Side-chain preferences of a nanobody directed at a RelE/ParE family toxin

A lone histidine lies among the helical residues of the site considered here, close to an exposed β-strand. It belongs to the target, a type II toxin-antitoxin system RelE/ParE family toxin from Chitinophagaceae, and the binder is a 118-residue nanobody. All structures and binding effects are computed rather than measured.

Target sequence: MAHTIVITPFAHNDEYEAYTWYEEQRIGLGEELLKELETAYQKISNNPEHYSFIDERKELRDFLIHRFPYLVVYRINGNTVEIIAVHHGKKHPSKKHGDKK

Starting nanobody: QVQLQESGGGLVQAGGSLRLSCAASGYPISAFVMGWYRQAPGKEREFVAAIYKSGTLLYADSVKGRFTISRDNAKNTVYLQMNSLKPEDTAVYYCAAANNIFFRGAYWGQGTQVTVSS

Numbering is sequential along each chain and follows no antibody scheme. Initially, binder Tyr59 and Asp61 form backbone hydrogen bonds with the target strand, while CDR3 lies against the helical surface. Each round modifies the best design so far, called the baseline.

Round 1 makes the CDR2 substitution Thr56→Leu, where threonine only grazes target Gln42. With this change, predicted affinity rises sharply, and the variant becomes the baseline. Leucine packs against target Glu38 and Gln42, probably covering the aliphatic parts of their side chains better than threonine can.

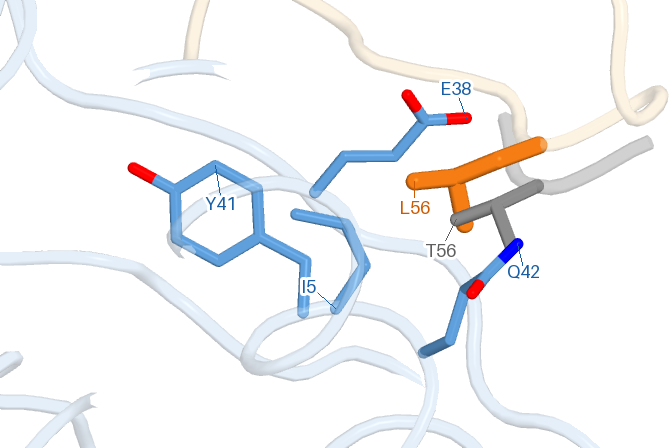
Thr56→Leu near target Ile5, Glu38, Tyr41 and Gln42, with the old side chain gray, the new one orange and target residues blue. Dashes in these pictures mark polar contacts in a single prediction; the text goes by what most predictions agree on, which may be fewer bonds.

Round 2 tests Leu56→Ser, replacing the leucine that rests on target Glu38 and Gln42. By the model's reckoning, this is a much weaker binder, so leucine stays. The nanobody shifts, leaving serine against target Ile5 and Ile7, where a small polar group presumably buries little hydrophobic surface.

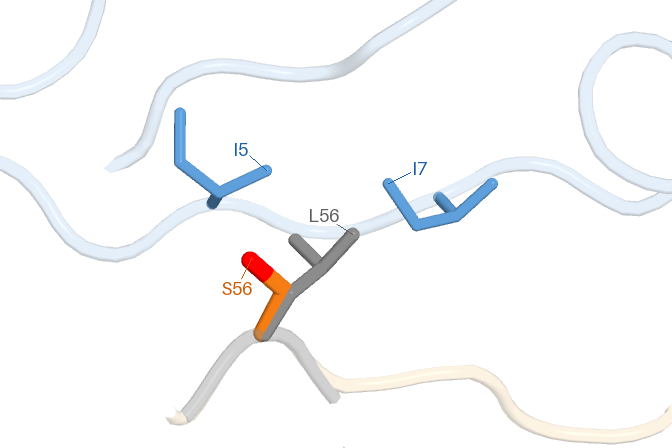
Leu56→Ser with target Ile5 and Ile7, the old binder overlaid on the new pose.

Round 3 combines Tyr52→Phe, Leu56→Phe and Tyr59→Trp in CDR2. The original side chains touch target Glu38, Glu38 with Gln42, and Thr4, respectively. The net prediction is far poorer binding, and the set is discarded. Phe56 additionally reaches target Ile5, Tyr41 and Ser45, but binder Asn100 loses hydrogen bonds to target Tyr19 and Glu31. Extra bulk may unsettle the fit, although no single substitution can be blamed.

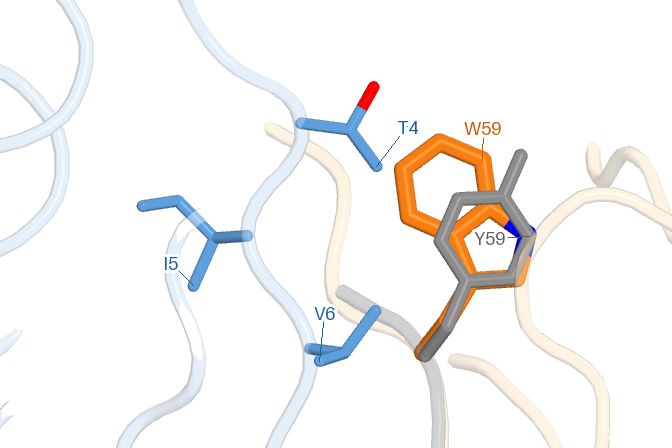
Tyr59→Trp beside target Thr4, Ile5 and Val6.

Round 4 introduces Asn100→Lys in CDR3, where asparagine hydrogen-bonds to target Tyr19 and Glu31 and touches Leu34. The substitution is expected to make the nanobody bind much worse and is dropped. No reliable pose emerges; possibly the long lysine cannot reproduce the compact amide's bonds.

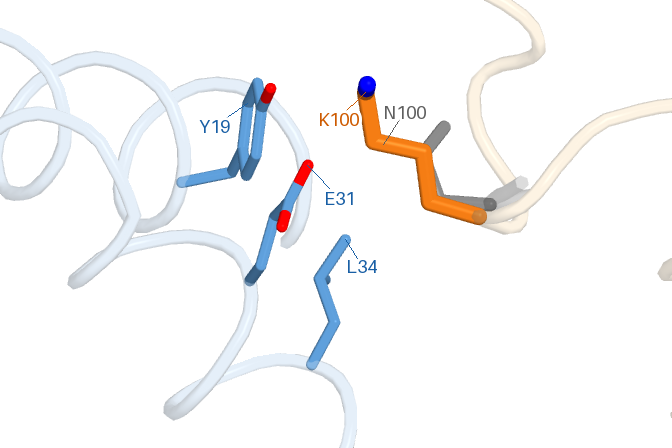
Asn100→Lys with target Tyr19, Glu31 and Leu34.

Round 5 makes Phe102→Arg, replacing a CDR3 ring nestled among target His12, Glu15, Tyr16, Tyr19 and Leu34. In that event, affinity is predicted to fall steeply, and the baseline stands. The complex cannot be placed with confidence, but a charge plausibly suits this largely aromatic and aliphatic pocket poorly.

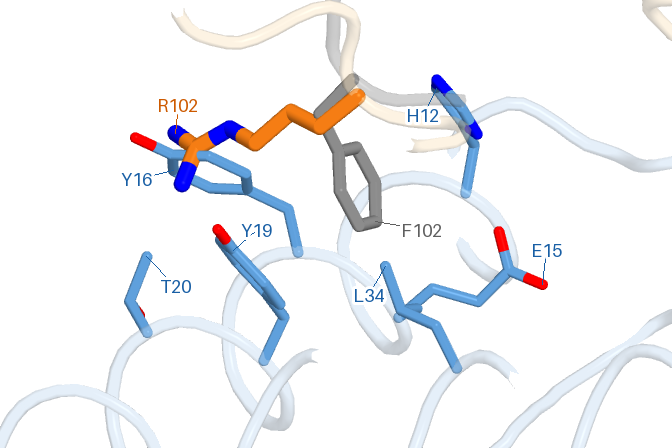
Phe102→Arg overlaid on the earlier pose, with target His12, Glu15, Tyr16, Tyr19, Thr20 and Leu34.

Round 6 joins Tyr52→Arg, Leu56→Asn and Leu57→Lys. The first two positions cover target Glu38, Leu56 also meets Gln42, and Leu57 brushes target Ile5. The model rates the variant far below the baseline, and it is rejected. Its pose is uncertain, so the cost of a more polar CDR2 is only a conjecture.

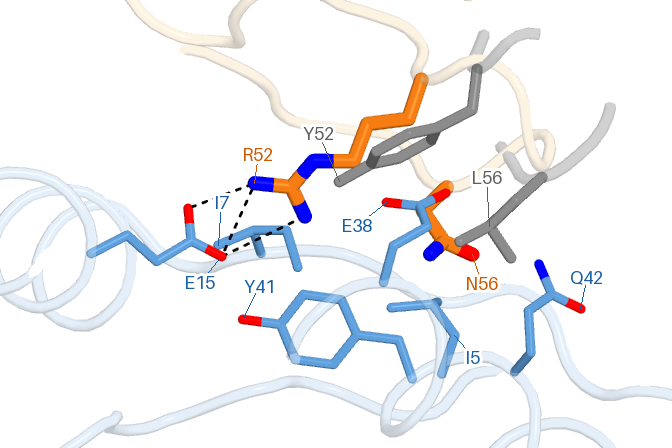
Tyr52→Arg and Leu56→Asn with target Ile5, Ile7, Glu15, Glu38, Tyr41 and Gln42.

Round 7 tries Phe102→Leu at the ring lying against target His12, Glu15, Tyr16, Tyr19 and Leu34. The computed result is improved binding, and leucine enters the baseline. It keeps only Glu15, Tyr19 and Leu34, but binder Leu56 gains target Ile5 and Tyr41, and binder Leu57 forms a backbone hydrogen bond with Ile5. The smaller residue may let CDR2 settle against the strand, despite some lost contacts elsewhere.

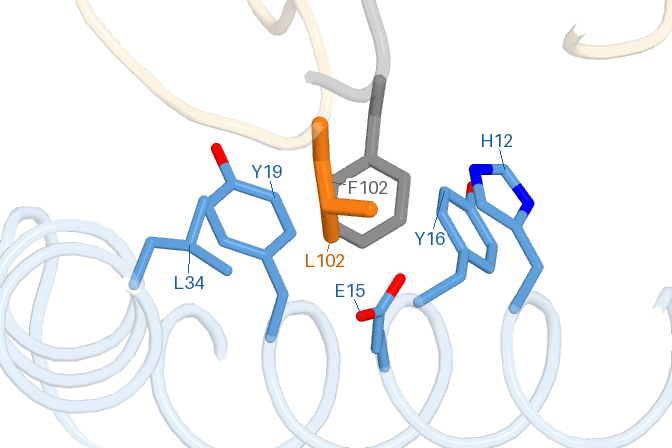
Phe102→Leu with target His12, Glu15, Tyr16, Tyr19 and Leu34.

Round 8 combines Val33→Thr in CDR1 and Lys53→Arg in CDR2, both at positions without steady contacts, with Leu102→Phe, where leucine touches target Glu15, Tyr19 and Leu34. Together they make predicted binding much worse, and none is kept. Thr33 makes no lasting contact and Arg53 skims target Glu38. Phenylalanine refills its pocket while binder Leu56 and Leu57 release target Ile5, which suggests a reversal of the previous gain, though the other substitutions may contribute.

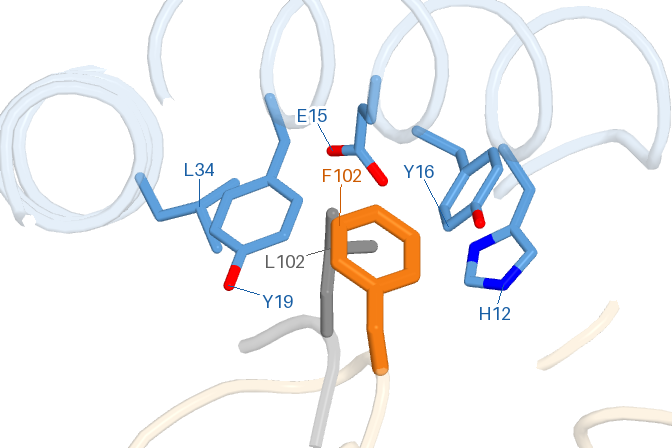
Leu102→Phe with target His12, Glu15, Tyr16, Tyr19 and Leu34.

Round 9 makes Tyr52→Arg alone, replacing a ring that leans on target Glu38. Affinity is then expected to drop greatly, so tyrosine remains. Arginine forms a salt bridge with Glu38, but binder Leu58 leaves target Tyr41 and binder Ile101 leaves Glu38. This ion pair apparently fails to repay the lost packing.

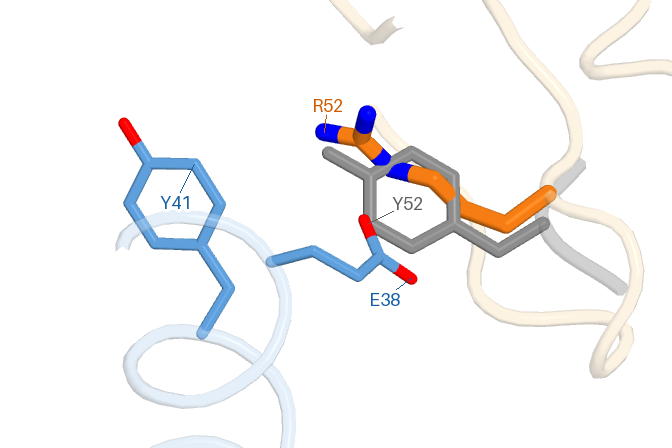
Tyr52→Arg with target Glu38 and Tyr41.

Round 10 brings together Tyr52→Phe, Ser54→Arg and Leu102→Arg. Beforehand, tyrosine touches target Glu38, serine hydrogen-bonds to target Gln42, and leucine occupies the helical pocket. The model judges this a far weaker binder, and it is set aside. No dependable pose is found, as in round 5, though arginine at 102 is not isolated here.

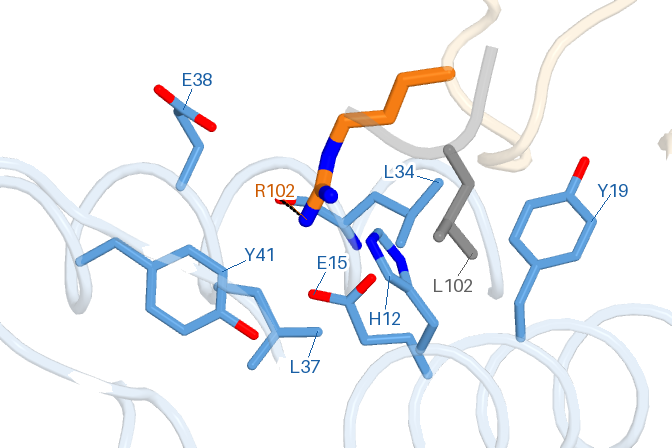
Leu102→Arg with target His12, Glu15, Tyr19, Leu34, Leu37, Glu38 and Tyr41.

Round 11 tests Leu102→Tyr at the contact with target Glu15, Tyr19 and Leu34. The overall prediction is much poorer binding, leaving the baseline unchanged. Tyrosine hydrogen-bonds to Glu15 and the backbone of target His12 and Tyr16, yet binder Leu56 and Leu57 again lose target Ile5. In this background, an aromatic ring seems to compete with the fit of CDR2.

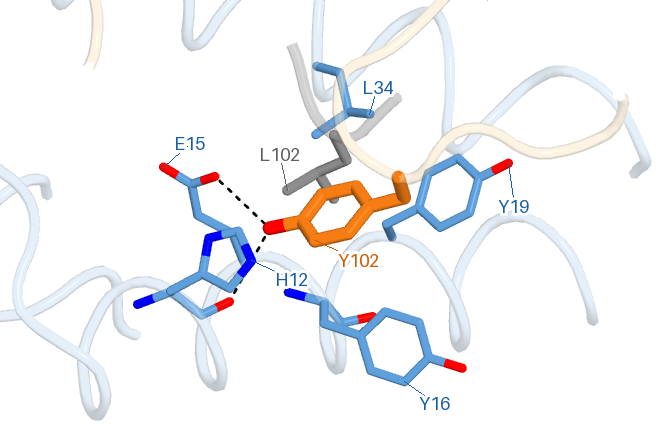
Leu102→Tyr with target His12, Glu15, Tyr16, Tyr19 and Leu34.

Round 12 introduces Tyr59→Arg, where tyrosine rests on target Thr4 and pairs through its backbone with Ile5 and Ile7. The substitution makes the modelled nanobody bind worse and is not retained. The backbone bonds survive but the Thr4 contact disappears, which probably accounts for the decline.

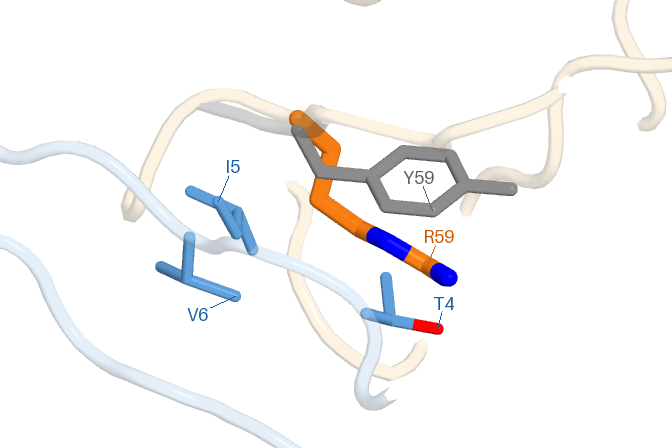
Tyr59→Arg beside target Thr4, Ile5 and Val6.

Round 13 combines Tyr52→Arg, Leu56→Val and Leu102→Phe. Tyr52 touches target Glu38; Leu56 meets target Ile5, Tyr41 and Gln42; and Leu102 meets target Glu15, Tyr19 and Leu34. With these changes, predicted affinity increases, and all three pass into the baseline.

The pose shifts, and Arg52 now hydrogen-bonds to target His12 and forms a salt bridge with Glu15. Val56 packs against target Ile5 and Ile7, Phe102 regains the whole pocket, and binder Leu57 gains target Thr4 and Val6, while framework Phe47 loses its contacts. Since Arg52 and Phe102 each appeared in poorer variants of the same baseline, the benefit probably depends on the combination and its new pose.

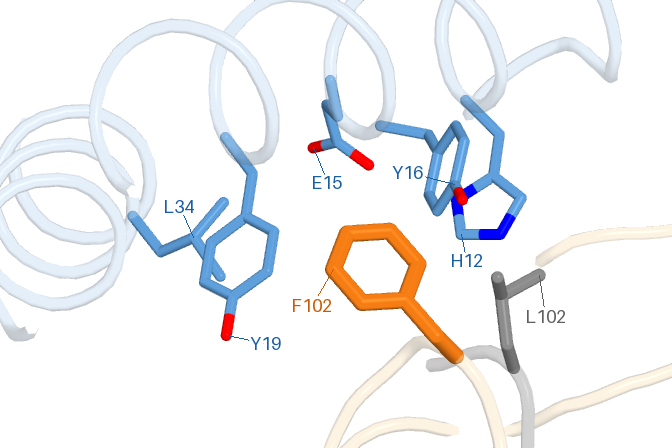
Leu102→Phe with target His12, Glu15, Tyr16, Tyr19 and Leu34, the old binder overlaid on the new pose.

Round 14 makes Phe102→Ala at the ring spanning target His12, Glu15, Tyr16, Tyr19 and Leu34. By the model's estimate, the variant is much weaker than the baseline, which keeps phenylalanine. Alanine reaches only Tyr16, presumably leaving most of the pocket empty.

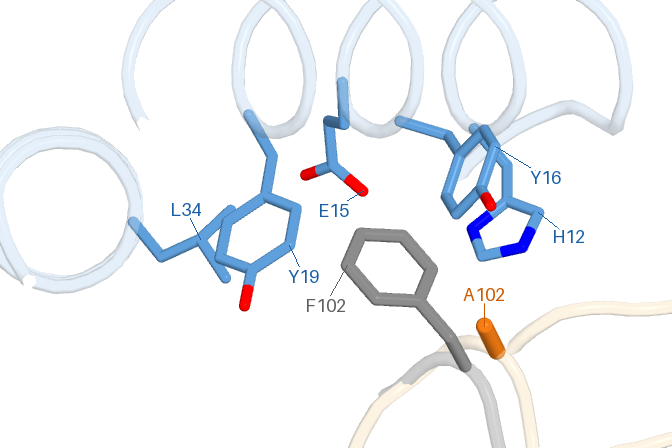
Phe102→Ala with target His12, Glu15, Tyr16, Tyr19 and Leu34.

Round 15 tries Leu57→Phe, where leucine lies over target Thr4 and Val6 and makes backbone bonds to Ile5 and Ile7. Computed binding is essentially unaffected, and leucine is retained. Phenylalanine keeps the same contacts, suggesting that either hydrophobic side chain suits the strand pairing.

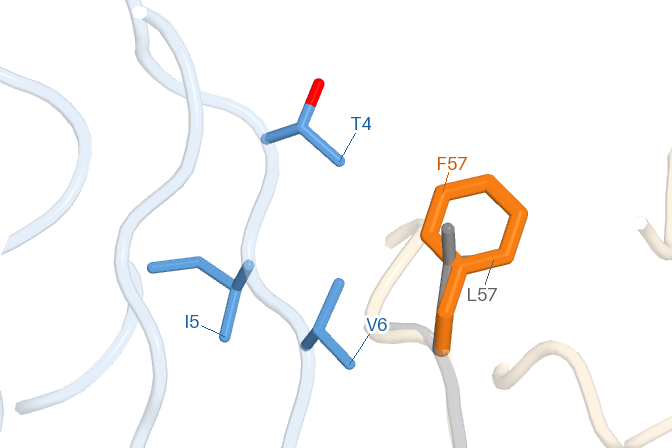
Leu57→Phe beside target Thr4, Ile5 and Val6.

Round 16 joins Arg52→Ser, Ile101→Leu and Phe102→Ile. Arginine bonds to target His12 and Glu15, Ile101 touches target His12 and Leu34, and phenylalanine fills the pocket. The set is predicted to make the nanobody bind worse and is dropped. In a shifted pose, Ser52 meets target Glu38, Leu101 moves to target Leu37, Glu38 and Tyr41, and Ile102 stays in the pocket without reaching His12. All three thus leave the histidine, a plausible shared cause.

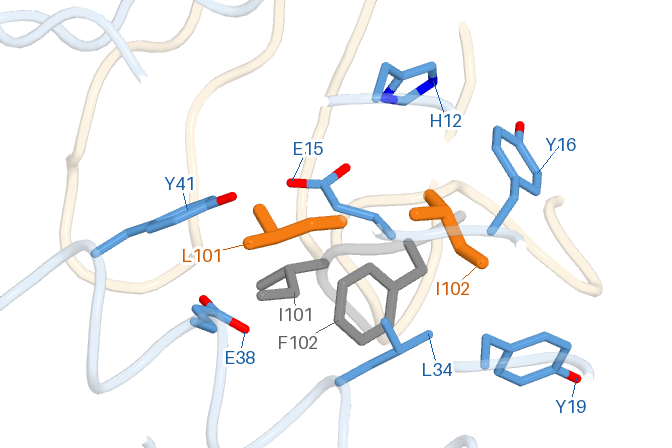
Phe102→Ile and Ile101→Leu with target His12, Glu15, Tyr16, Tyr19, Leu34, Glu38 and Tyr41, the old binder overlaid on the new pose.

Round 17 makes Gly55→Leu in CDR2, where glycine scarcely reaches target Ile5. Affinity is expected to stay about level, and the baseline keeps glycine. Leucine makes the same marginal contact and probably adds little buried surface.

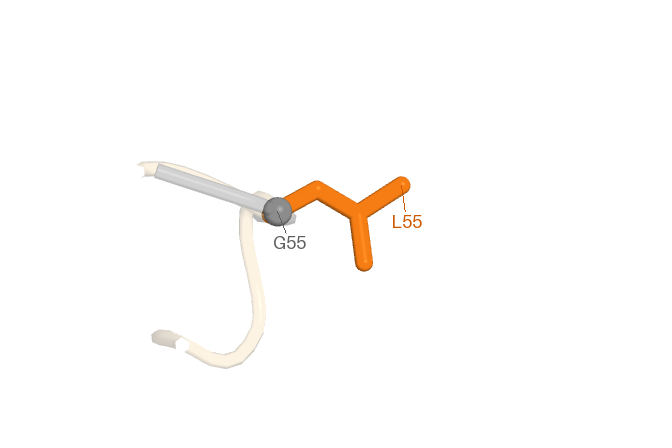
Gly55→Leu, with no target residue near enough to be drawn.

The best design is therefore that of round 13, with predicted binding far better than at the start and a confidently modelled interface. Its net substitutions are Tyr52→Arg and Thr56→Val, position 102 having returned to phenylalanine.

Final nanobody: QVQLQESGGGLVQAGGSLRLSCAASGYPISAFVMGWYRQAPGKEREFVAAIRKSGVLLYADSVKGRFTISRDNAKNTVYLQMNSLKPEDTAVYYCAAANNIFFRGAYWGQGTQVTVSS

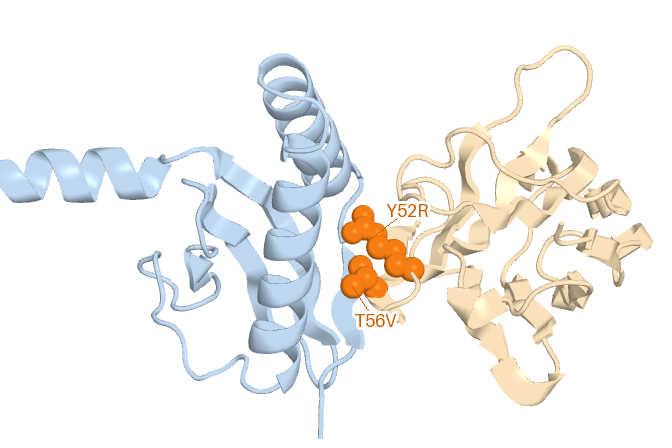
The final complex, with the target pale blue, the binder pale orange and side chains that differ from the start as orange spheres.

The predictions favor a binder that holds the target's strand and helical pocket together. Along the strand, they favor backbone pairing with target Ile5 and Ile7 through leucine or phenylalanine at binder position 57, flanked by aliphatic residues at 56 and 58. Around target His12, they favor binder Ile101 and a substantial hydrophobic residue at 102: phenylalanine alongside Arg52 and Val56, or leucine in the earlier arrangement. Polar contacts complete the interface, linking binder Arg52, Ser54 and Lys64 to target Glu15, Glu38 and Glu82, respectively.

In the backgrounds tested, the predictions disfavor arginine, alanine or tyrosine at binder position 102, serine at 56, lysine at 100, arginine at 59, and Arg52 introduced alone. An added hydrogen bond or salt bridge appears to be worth little when it costs packing elsewhere.